# Shaping a nanobody against Arabidopsis LPXK

The target is LPXK, a probable mitochondrial tetraacyldisaccharide 4'-kinase from Arabidopsis thaliana. Its binding site combines a short strand, neighboring helices and loops, with a mix of hydrophobic and charged side chains.

The target sequence, which may cover only one domain: IASSLYGVALQIRRSLYRYSLLQKHRLPVPVISVGNLSWGGNGKTPMVEYISQFLVDSGLTPLILTRGYAGGDEVKMLERHLRGGPVKIGVGANRAATAALFLDKYGCVDSSSLRSFFDLHERAQVWTISEKIGCIILDDGMQHWSLSRDLEIVMLNGLNPWGNGHLMPHGPLREPLLALERADVAVVHHVDLITKQSLRDIENMIQGFKKSIPIFYSKMVPKYLFDVKNARSHVALEALRCASVLCVSAIGSADAFVKSIEMTGAHYVDRLDFSDHHLFEAEDVETMSRRAKGLEHKSNCKPIIVVTEKDYDRDPEILKCLDSYTVLVLCSELQITPILETDVDSFNYTLMKALAAKFYVSS

The starting binder, a 124-residue nanobody: QVQLVESGGGVVQPGRSLRLSCAASGFTFSSYAMGWYRQAPGKQRELVASISSGGSTINYADSVKGRFTISRDNSKNTMYLQMNSLKPEDTAVYYCARVEVWETSGSYEVFDYWGQGTQVTVSS

Numbering runs sequentially along each chain and follows no antibody scheme. Every structure and outcome here is a computational prediction, judged at the binding interface, and none is measured.

The nanobody's third binding loop, CDR3, initially pairs its backbone with target Ile89 and Val91 and rests against a helix carrying target Leu101, Phe102, Lys105 and Tyr106. CDR1 and CDR2 reach toward target Arg67 and Lys76. Each design mutates the parent sequence, meaning the best one so far.

## 1. G54H, W102F and Y108W

Binder Gly54 grazes target Gly71, binder Trp102 lies against target Val91, and binder Tyr108 covers target Leu101, Phe102 and Lys105. With all three replaced, the design is predicted to bind about as well as the parent sequence, which stays.

His54 settles against target Gly71, Trp108 also reaches target Tyr106, and the binder's new Phe102 keeps the old contacts. Extra contact does not necessarily bring a gain.

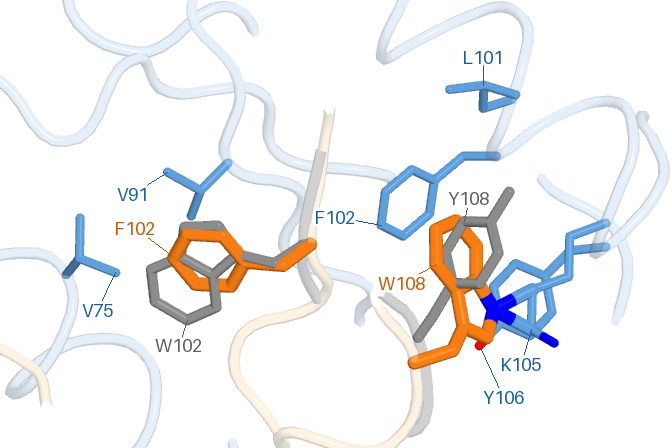
Y108W and W102F, with old side chains in gray, new ones in orange and target residues, including Val91, Leu101 and Tyr106, in blue. Here and below, any dashes link polar atoms that lie close in one sampled model; the text goes by what most predictions agree on, which may be fewer bonds.

## 2. W102Y, E109T and V110I

Binder Trp102 shares a backbone hydrogen bond with target Val91, binder Glu109 has no steady partner, and binder Val110 touches target Leu101. Predicted binding is essentially unchanged, and the mutations are dropped.

Tyr102 and Ile110 reproduce their predecessors' contacts. A bond between backbones can survive a swap of aromatic rings, which may explain the tolerance.

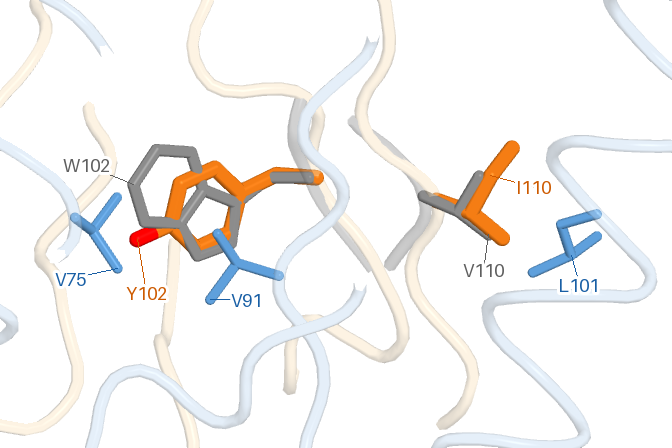
W102Y and V110I beside target Val75, Val91 and Leu101.

## 3. S31Y, W102Y and S107Y

Tyrosines replace binder Ser31, which hydrogen-bonds to target Arg67; Trp102, on target Val91; and Ser107, which brushes target Lys105 and Tyr106. The result is expected to be a weaker binder and is discarded.

It cannot be placed reliably on the target. Since design 2 tolerates Tyr102, suspicion falls on the large rings replacing the two serines.

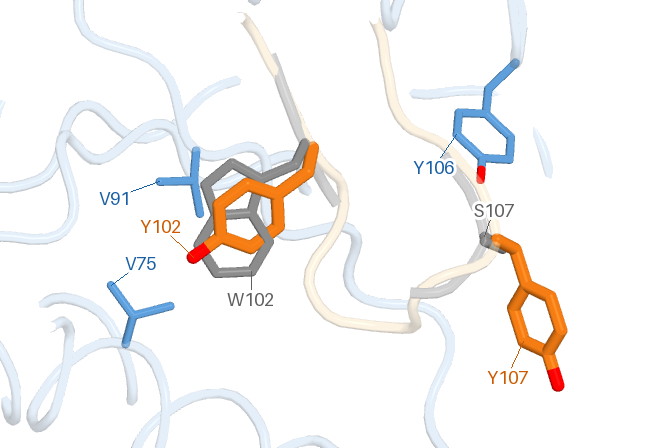
W102Y and S107Y with target Val75, Val91 and Tyr106.

## 4. W102Y, E103D and Y108W

Binder Glu103 lies against target Phe102 and Tyr106, hydrogen-bonding to the latter. It shortens to aspartate, while binder Trp102 on the target strand and Tyr108 on the helix change rings. This design is predicted to bind better and becomes the parent sequence.

Tyr102 holds target Val91, Asp103 keeps the hydrogen bond, and Trp108 adds both packing and a hydrogen bond to target Tyr106. That fuller grip may help, though no mutation is isolated.

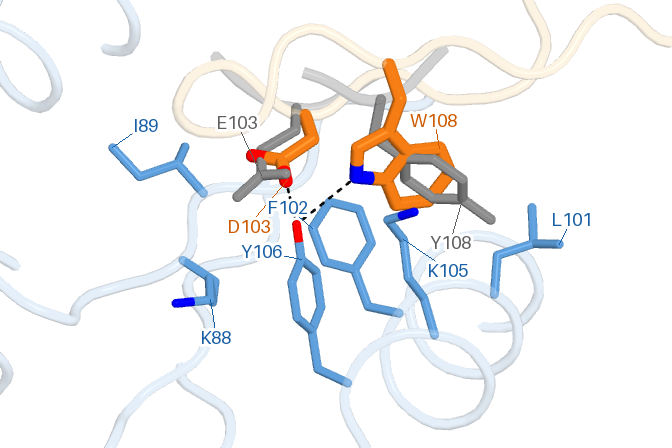
Y108W and E103D near target Leu101, Phe102, Lys105 and Tyr106.

## 5. T104S, S107Y and W108Y

Binder Thr104 touches target Glu79 and pairs with target Ile89. Binder Ser107 has no lasting contact, and Trp108 covers the target helix. Mutating all three is predicted to make binding far worse, so the parent sequence stands.

No dependable binding arrangement emerges. Losing threonine's methyl group could loosen the strand pairing, but Tyr107, shared with design 3, is also a suspect.

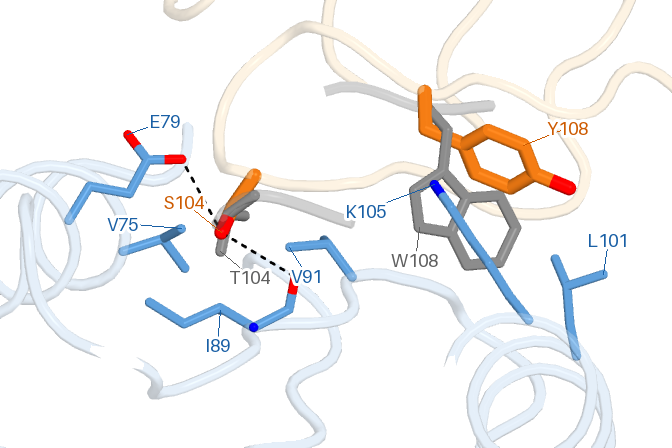
T104S and W108Y near target Glu79, Ile89 and Leu101, with the old binder overlaid on the new pose.

## 6. E100Q, D103E, S107K and W108Y

Binder Glu100 skims the target around Val91 and Leu101, and binder Ser107 has no steady partner. Both change, while Asp103 and Trp108, each bonded to target Tyr106, revert. Expected to be a stronger binder, this becomes the parent sequence.

Gln100 now rests on target Leu101, whose backbone accepts a hydrogen bond from binder Tyr108. Glu103 regains its packing against target Tyr106, while Lys107 only grazes the helix. A neutral amide plausibly suits the leucine's hydrophobic surroundings better than a charge, but the four mutations share the result.

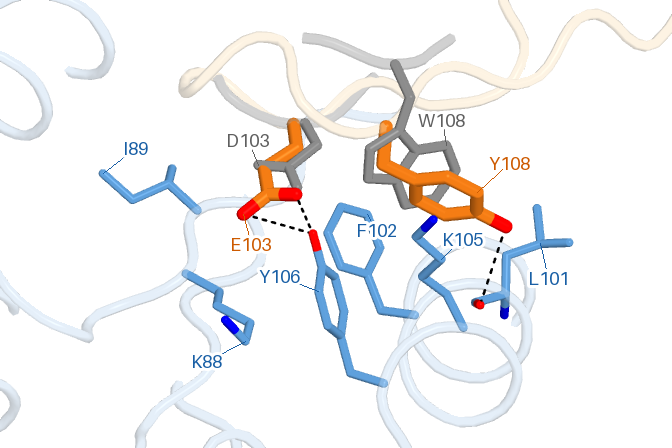
W108Y and D103E alongside target Leu101, Phe102, Lys105 and Tyr106.

## 7. S53Y, Q100E and K107Y

Binder Ser53 lightly touches target Gly68, Gln100 sits on target Leu101, and Lys107 skirts the helix. The mutated design is predicted to bind far worse and is set aside.

Its position on the target is uncertain, as with both earlier designs carrying Tyr107. Crowding at 53 or the restored charge at 100 could also contribute.

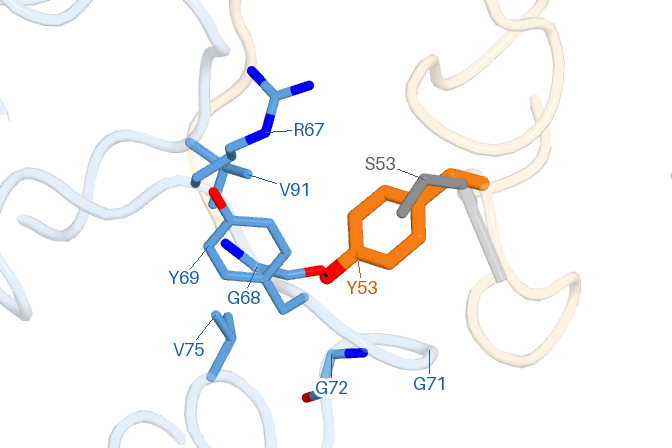
S53Y beside target Arg67, Gly68 and Tyr69.

## 8. S56W, Q100V and Y108V

Binder Ser56 hydrogen-bonds to target Lys76, while binder Gln100 and Tyr108 both meet target Leu101. This design is expected to be neither stronger nor weaker, leaving the parent sequence in place.

The nanobody sits differently, however. Trp56 contacts a patch including target Glu79, Arg80 and Arg232, Val100 takes up the backbone pairing with target Val91, and Val108 meets target Lys88, Tyr106 and Glu131. The new contacts apparently offset those lost.

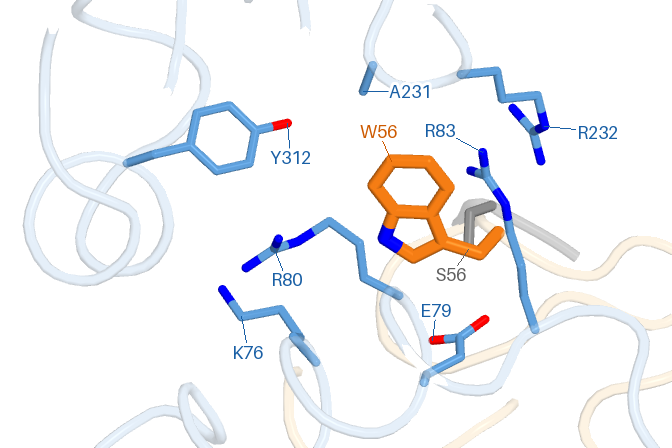
S56W near target Glu79, Arg80, Arg83 and Arg232, with the old binder overlaid on the new pose.

## 9. S31D, S56D and T57Y

In the parent sequence, Ser31 only brushes target Arg67 and Ala93. Binder Ser56 bonds to target Lys76, which binder Thr57 grazes. The design is predicted to bind about equally well and is not kept.

Asp31 forms a salt bridge with target Arg67, Asp56 leans on target Lys76, and Tyr57 bonds to the backbone of target Val75 and Lys76. Binder Thr104 loses its contact with target Glu79, perhaps cancelling those gains.

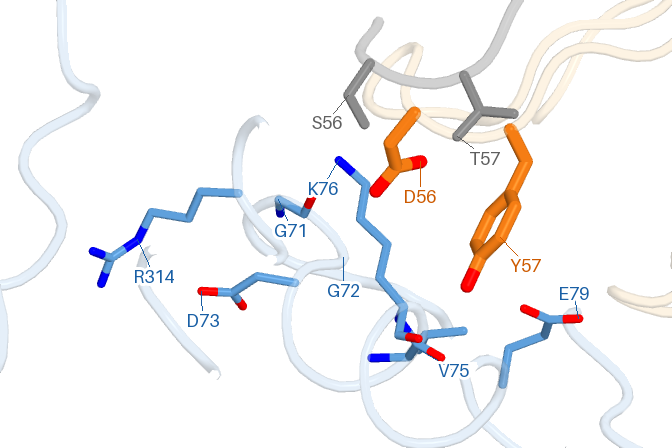
S56D and T57Y with target Val75, Lys76 and Glu79.

## 10. A33L

Binder Ala33, in CDR1, makes no stable target contact. With leucine here, the nanobody is predicted to bind worse, so alanine stays.

Leu33 finds no partner either, and neighboring Tyr32 loses its hold on target Ala93. The added bulk probably disturbs the loop.

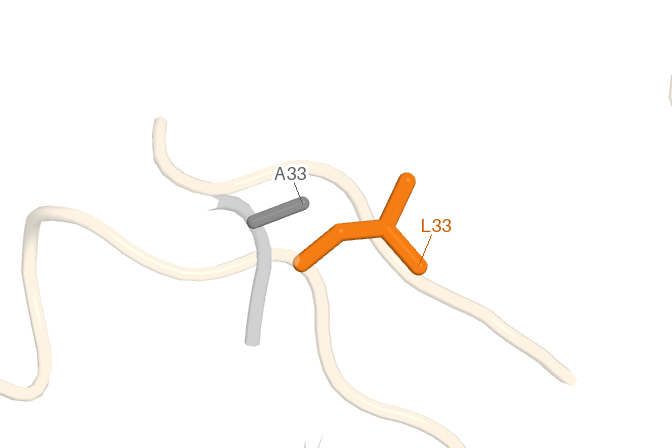
A33L, with no target residue close enough to draw.

## 11. S31D, S50L, S56D and E109R

Binder Ser31 and Ser56, beside target Arg67 and Lys76 respectively, again become aspartates. Binder Ser50 and Glu109, which lack steady target contacts, change too. The combination is expected to be a stronger binder and becomes the parent sequence.

Both aspartates now form salt bridges with their positive neighbors, while Leu50 and Arg109 stay unengaged. Charge pairing is a plausible contributor, but design 9 carries both aspartates without a gain, so context seems to matter.

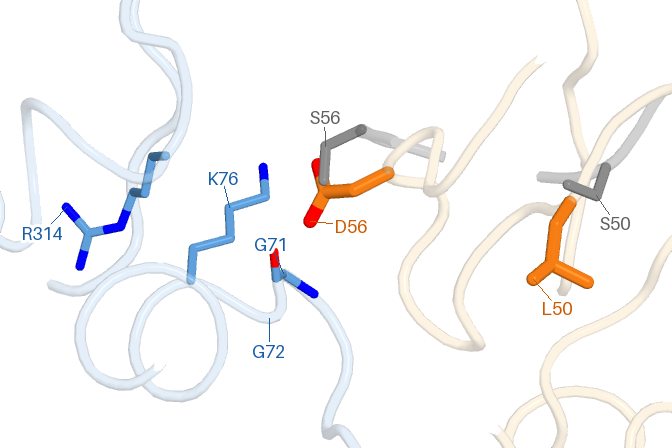
S56D and S50L with target Gly71, Gly72, Lys76 and Arg314.

## 12. D31E, Q100K and Y102W

Binder Asp31 pairs with target Arg67, Gln100 touches target Leu101, and Tyr102 lies on target Val91. Replacing them gives what is expected to be a far weaker binder, and the parent sequence remains.

Glu31 keeps its salt bridge and adds target Tyr69, and the other two retain their partners. Binder Asp56, however, loses its salt bridge to target Lys76. That loss, or a charge beside the target leucine, may be costly.

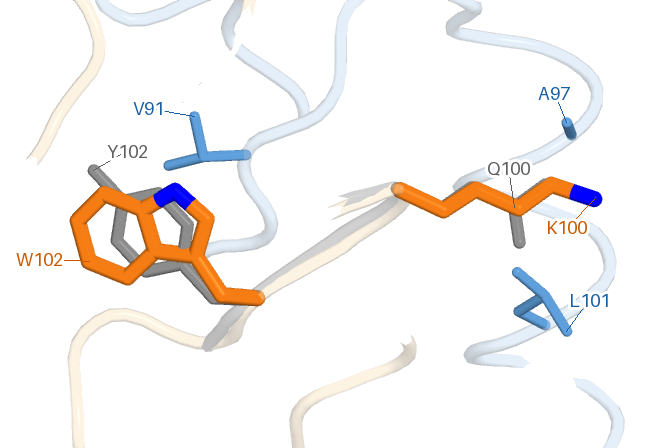
Q100K and Y102W near target Val91, Ala97 and Leu101.

## 13. Y102W

Only binder Tyr102, on target Val91, changes here. The tryptophan version is predicted to bind worse and is dropped.

Trp102 makes the same contacts, but binder Asp56 again trades its salt bridge with target Lys76 for a backbone hydrogen bond. The larger ring may subtly shift the nanobody in this background.

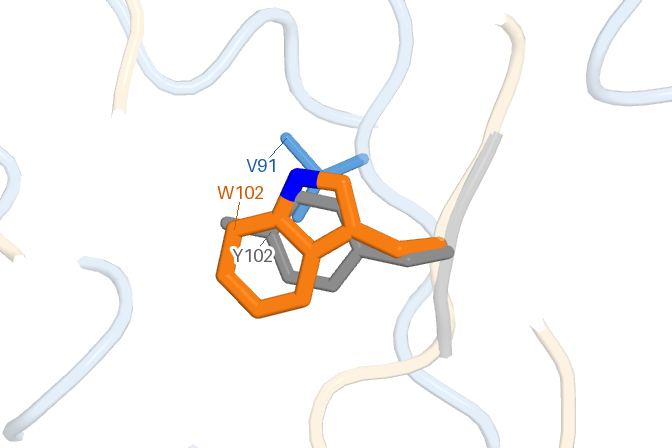
Y102W against target Val91.

## 14. E103I

Binder Glu103 rests on target Phe102 and hydrogen-bonds to target Tyr106. With isoleucine, the design is predicted to bind far worse, so glutamate stays.

The complex no longer has a trustworthy arrangement. Isoleucine's branched side chain cannot accept the hydrogen bond that both glutamate and aspartate make, suggesting this polar contact is an anchor.

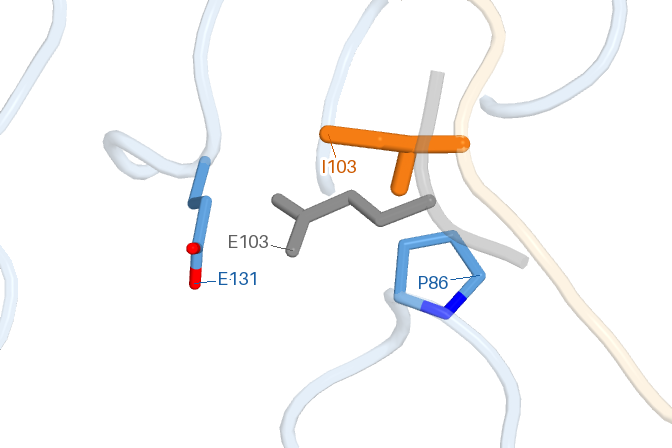
E103I near target Pro86 and Glu131, with the old binder overlaid on the new pose.

## 15. Q100K and Y102W

Binder Gln100 and Tyr102, on target Leu101 and Val91, mutate while binder Asp31 stays. This design is expected to be a much weaker binder and is discarded.

Both positions keep their partners, and the binder's Asp56 salt bridge disappears again. The drop exceeds that of Y102W alone, implicating Lys100, possibly because its charge sits poorly against leucine in this setting.

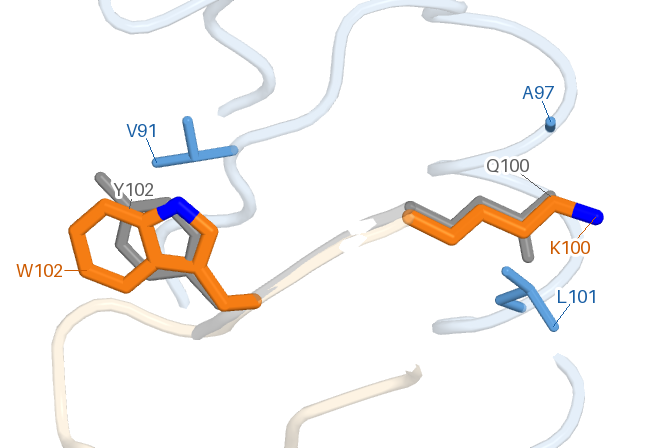
Q100K and Y102W beside target Val91, Ala97 and Leu101.

## 16. L50F, Q100K and Y102W

The same two mutations at target Leu101 and Val91 are joined by one at binder Leu50, which has no steady target contact. The design is predicted to bind about as well as the parent sequence, which is retained.

Compared with design 15, Phe50 erases a large penalty without engaging the target. Binder Thr104 gains a hydrogen bond to target Glu79, hinting that internal repacking adjusts CDR3. Lys100 still touches target Leu101 and the Asp56 salt bridge is still missing, so neither feature alone dictates the outcome.

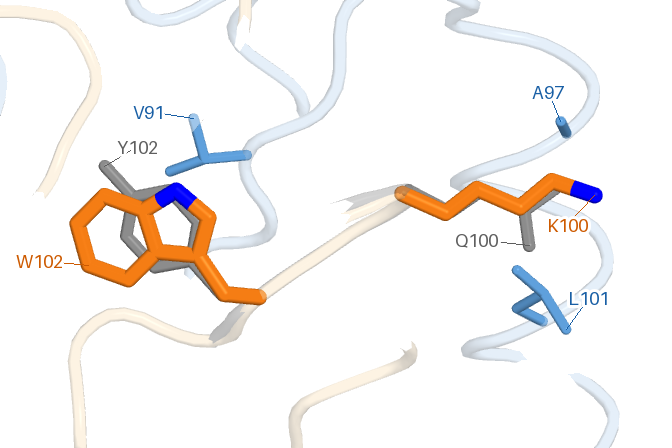
Q100K and Y102W with target Val91, Ala97 and Leu101.

## 17. G35S

Binder Gly35, at the end of CDR1, has no lasting contact with the target. The serine version is predicted to bind slightly better and becomes the parent sequence.

Ser35 has no target partner either, so contacts do not explain the gain. It may steady the nanobody's fold.

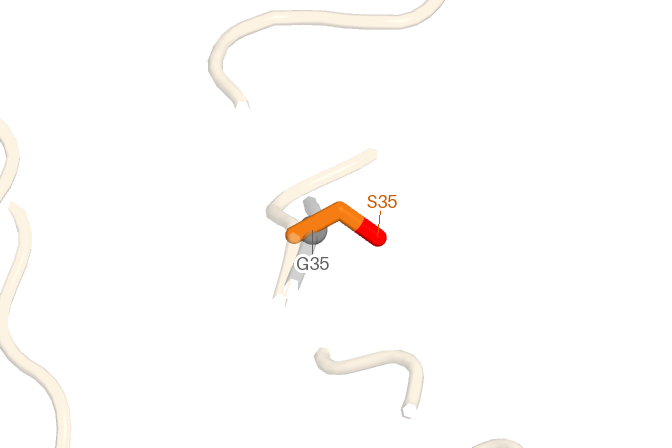
G35S, with no target residue near enough to show.

## The final design

Design 17 is the best overall and is predicted to bind far better than the start, with a confidently modelled interface. It carries S31D, G35S, S50L, S56D, E100Q, W102Y, S107K and E109R.

Its sequence: QVQLVESGGGVVQPGRSLRLSCAASGFTFSDYAMSWYRQAPGKQRELVALISSGGDTINYADSVKGRFTISRDNSKNTMYLQMNSLKPEDTAVYYCARVQVYETSGKYRVFDYWGQGTQVTVSS

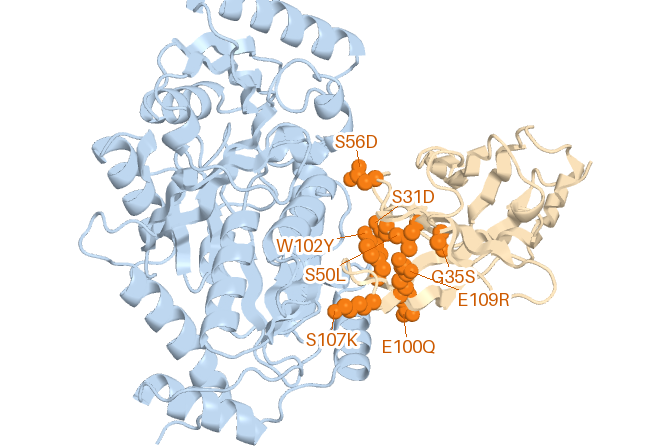
The final complex, with the target in pale blue, the binder in pale orange and side chains that differ from the start as orange spheres.

## What this target wants from a binder

The predictions favor a CDR3 that grips both strand and helix. Binder Tyr102 and Thr104 pair their backbones with target Val91 and Ile89. Hydrophobic Val101 and aromatic Tyr108 on the binder cover target Leu101 and Phe102, with neutral binder Gln100 alongside. Binder position 103 favors an acidic side chain that hydrogen-bonds to target Tyr106.

In CDR1, the favored pattern is Asp31 facing target Arg67, Tyr32 on target Ala93 and a small residue at 33. Binder Asp56 can pair with target Lys76, but that bridge is not among the final design's steady contacts.

The predictions disfavor isoleucine at binder position 103 and leucine at 33. Tyrosine at 107 looks risky, though it is never tested alone. With Leu50 in the binder, Trp102 is unfavorable, especially alongside Lys100, yet Phe50 compensates for that pair: residues away from the interface can change which side chains suit it.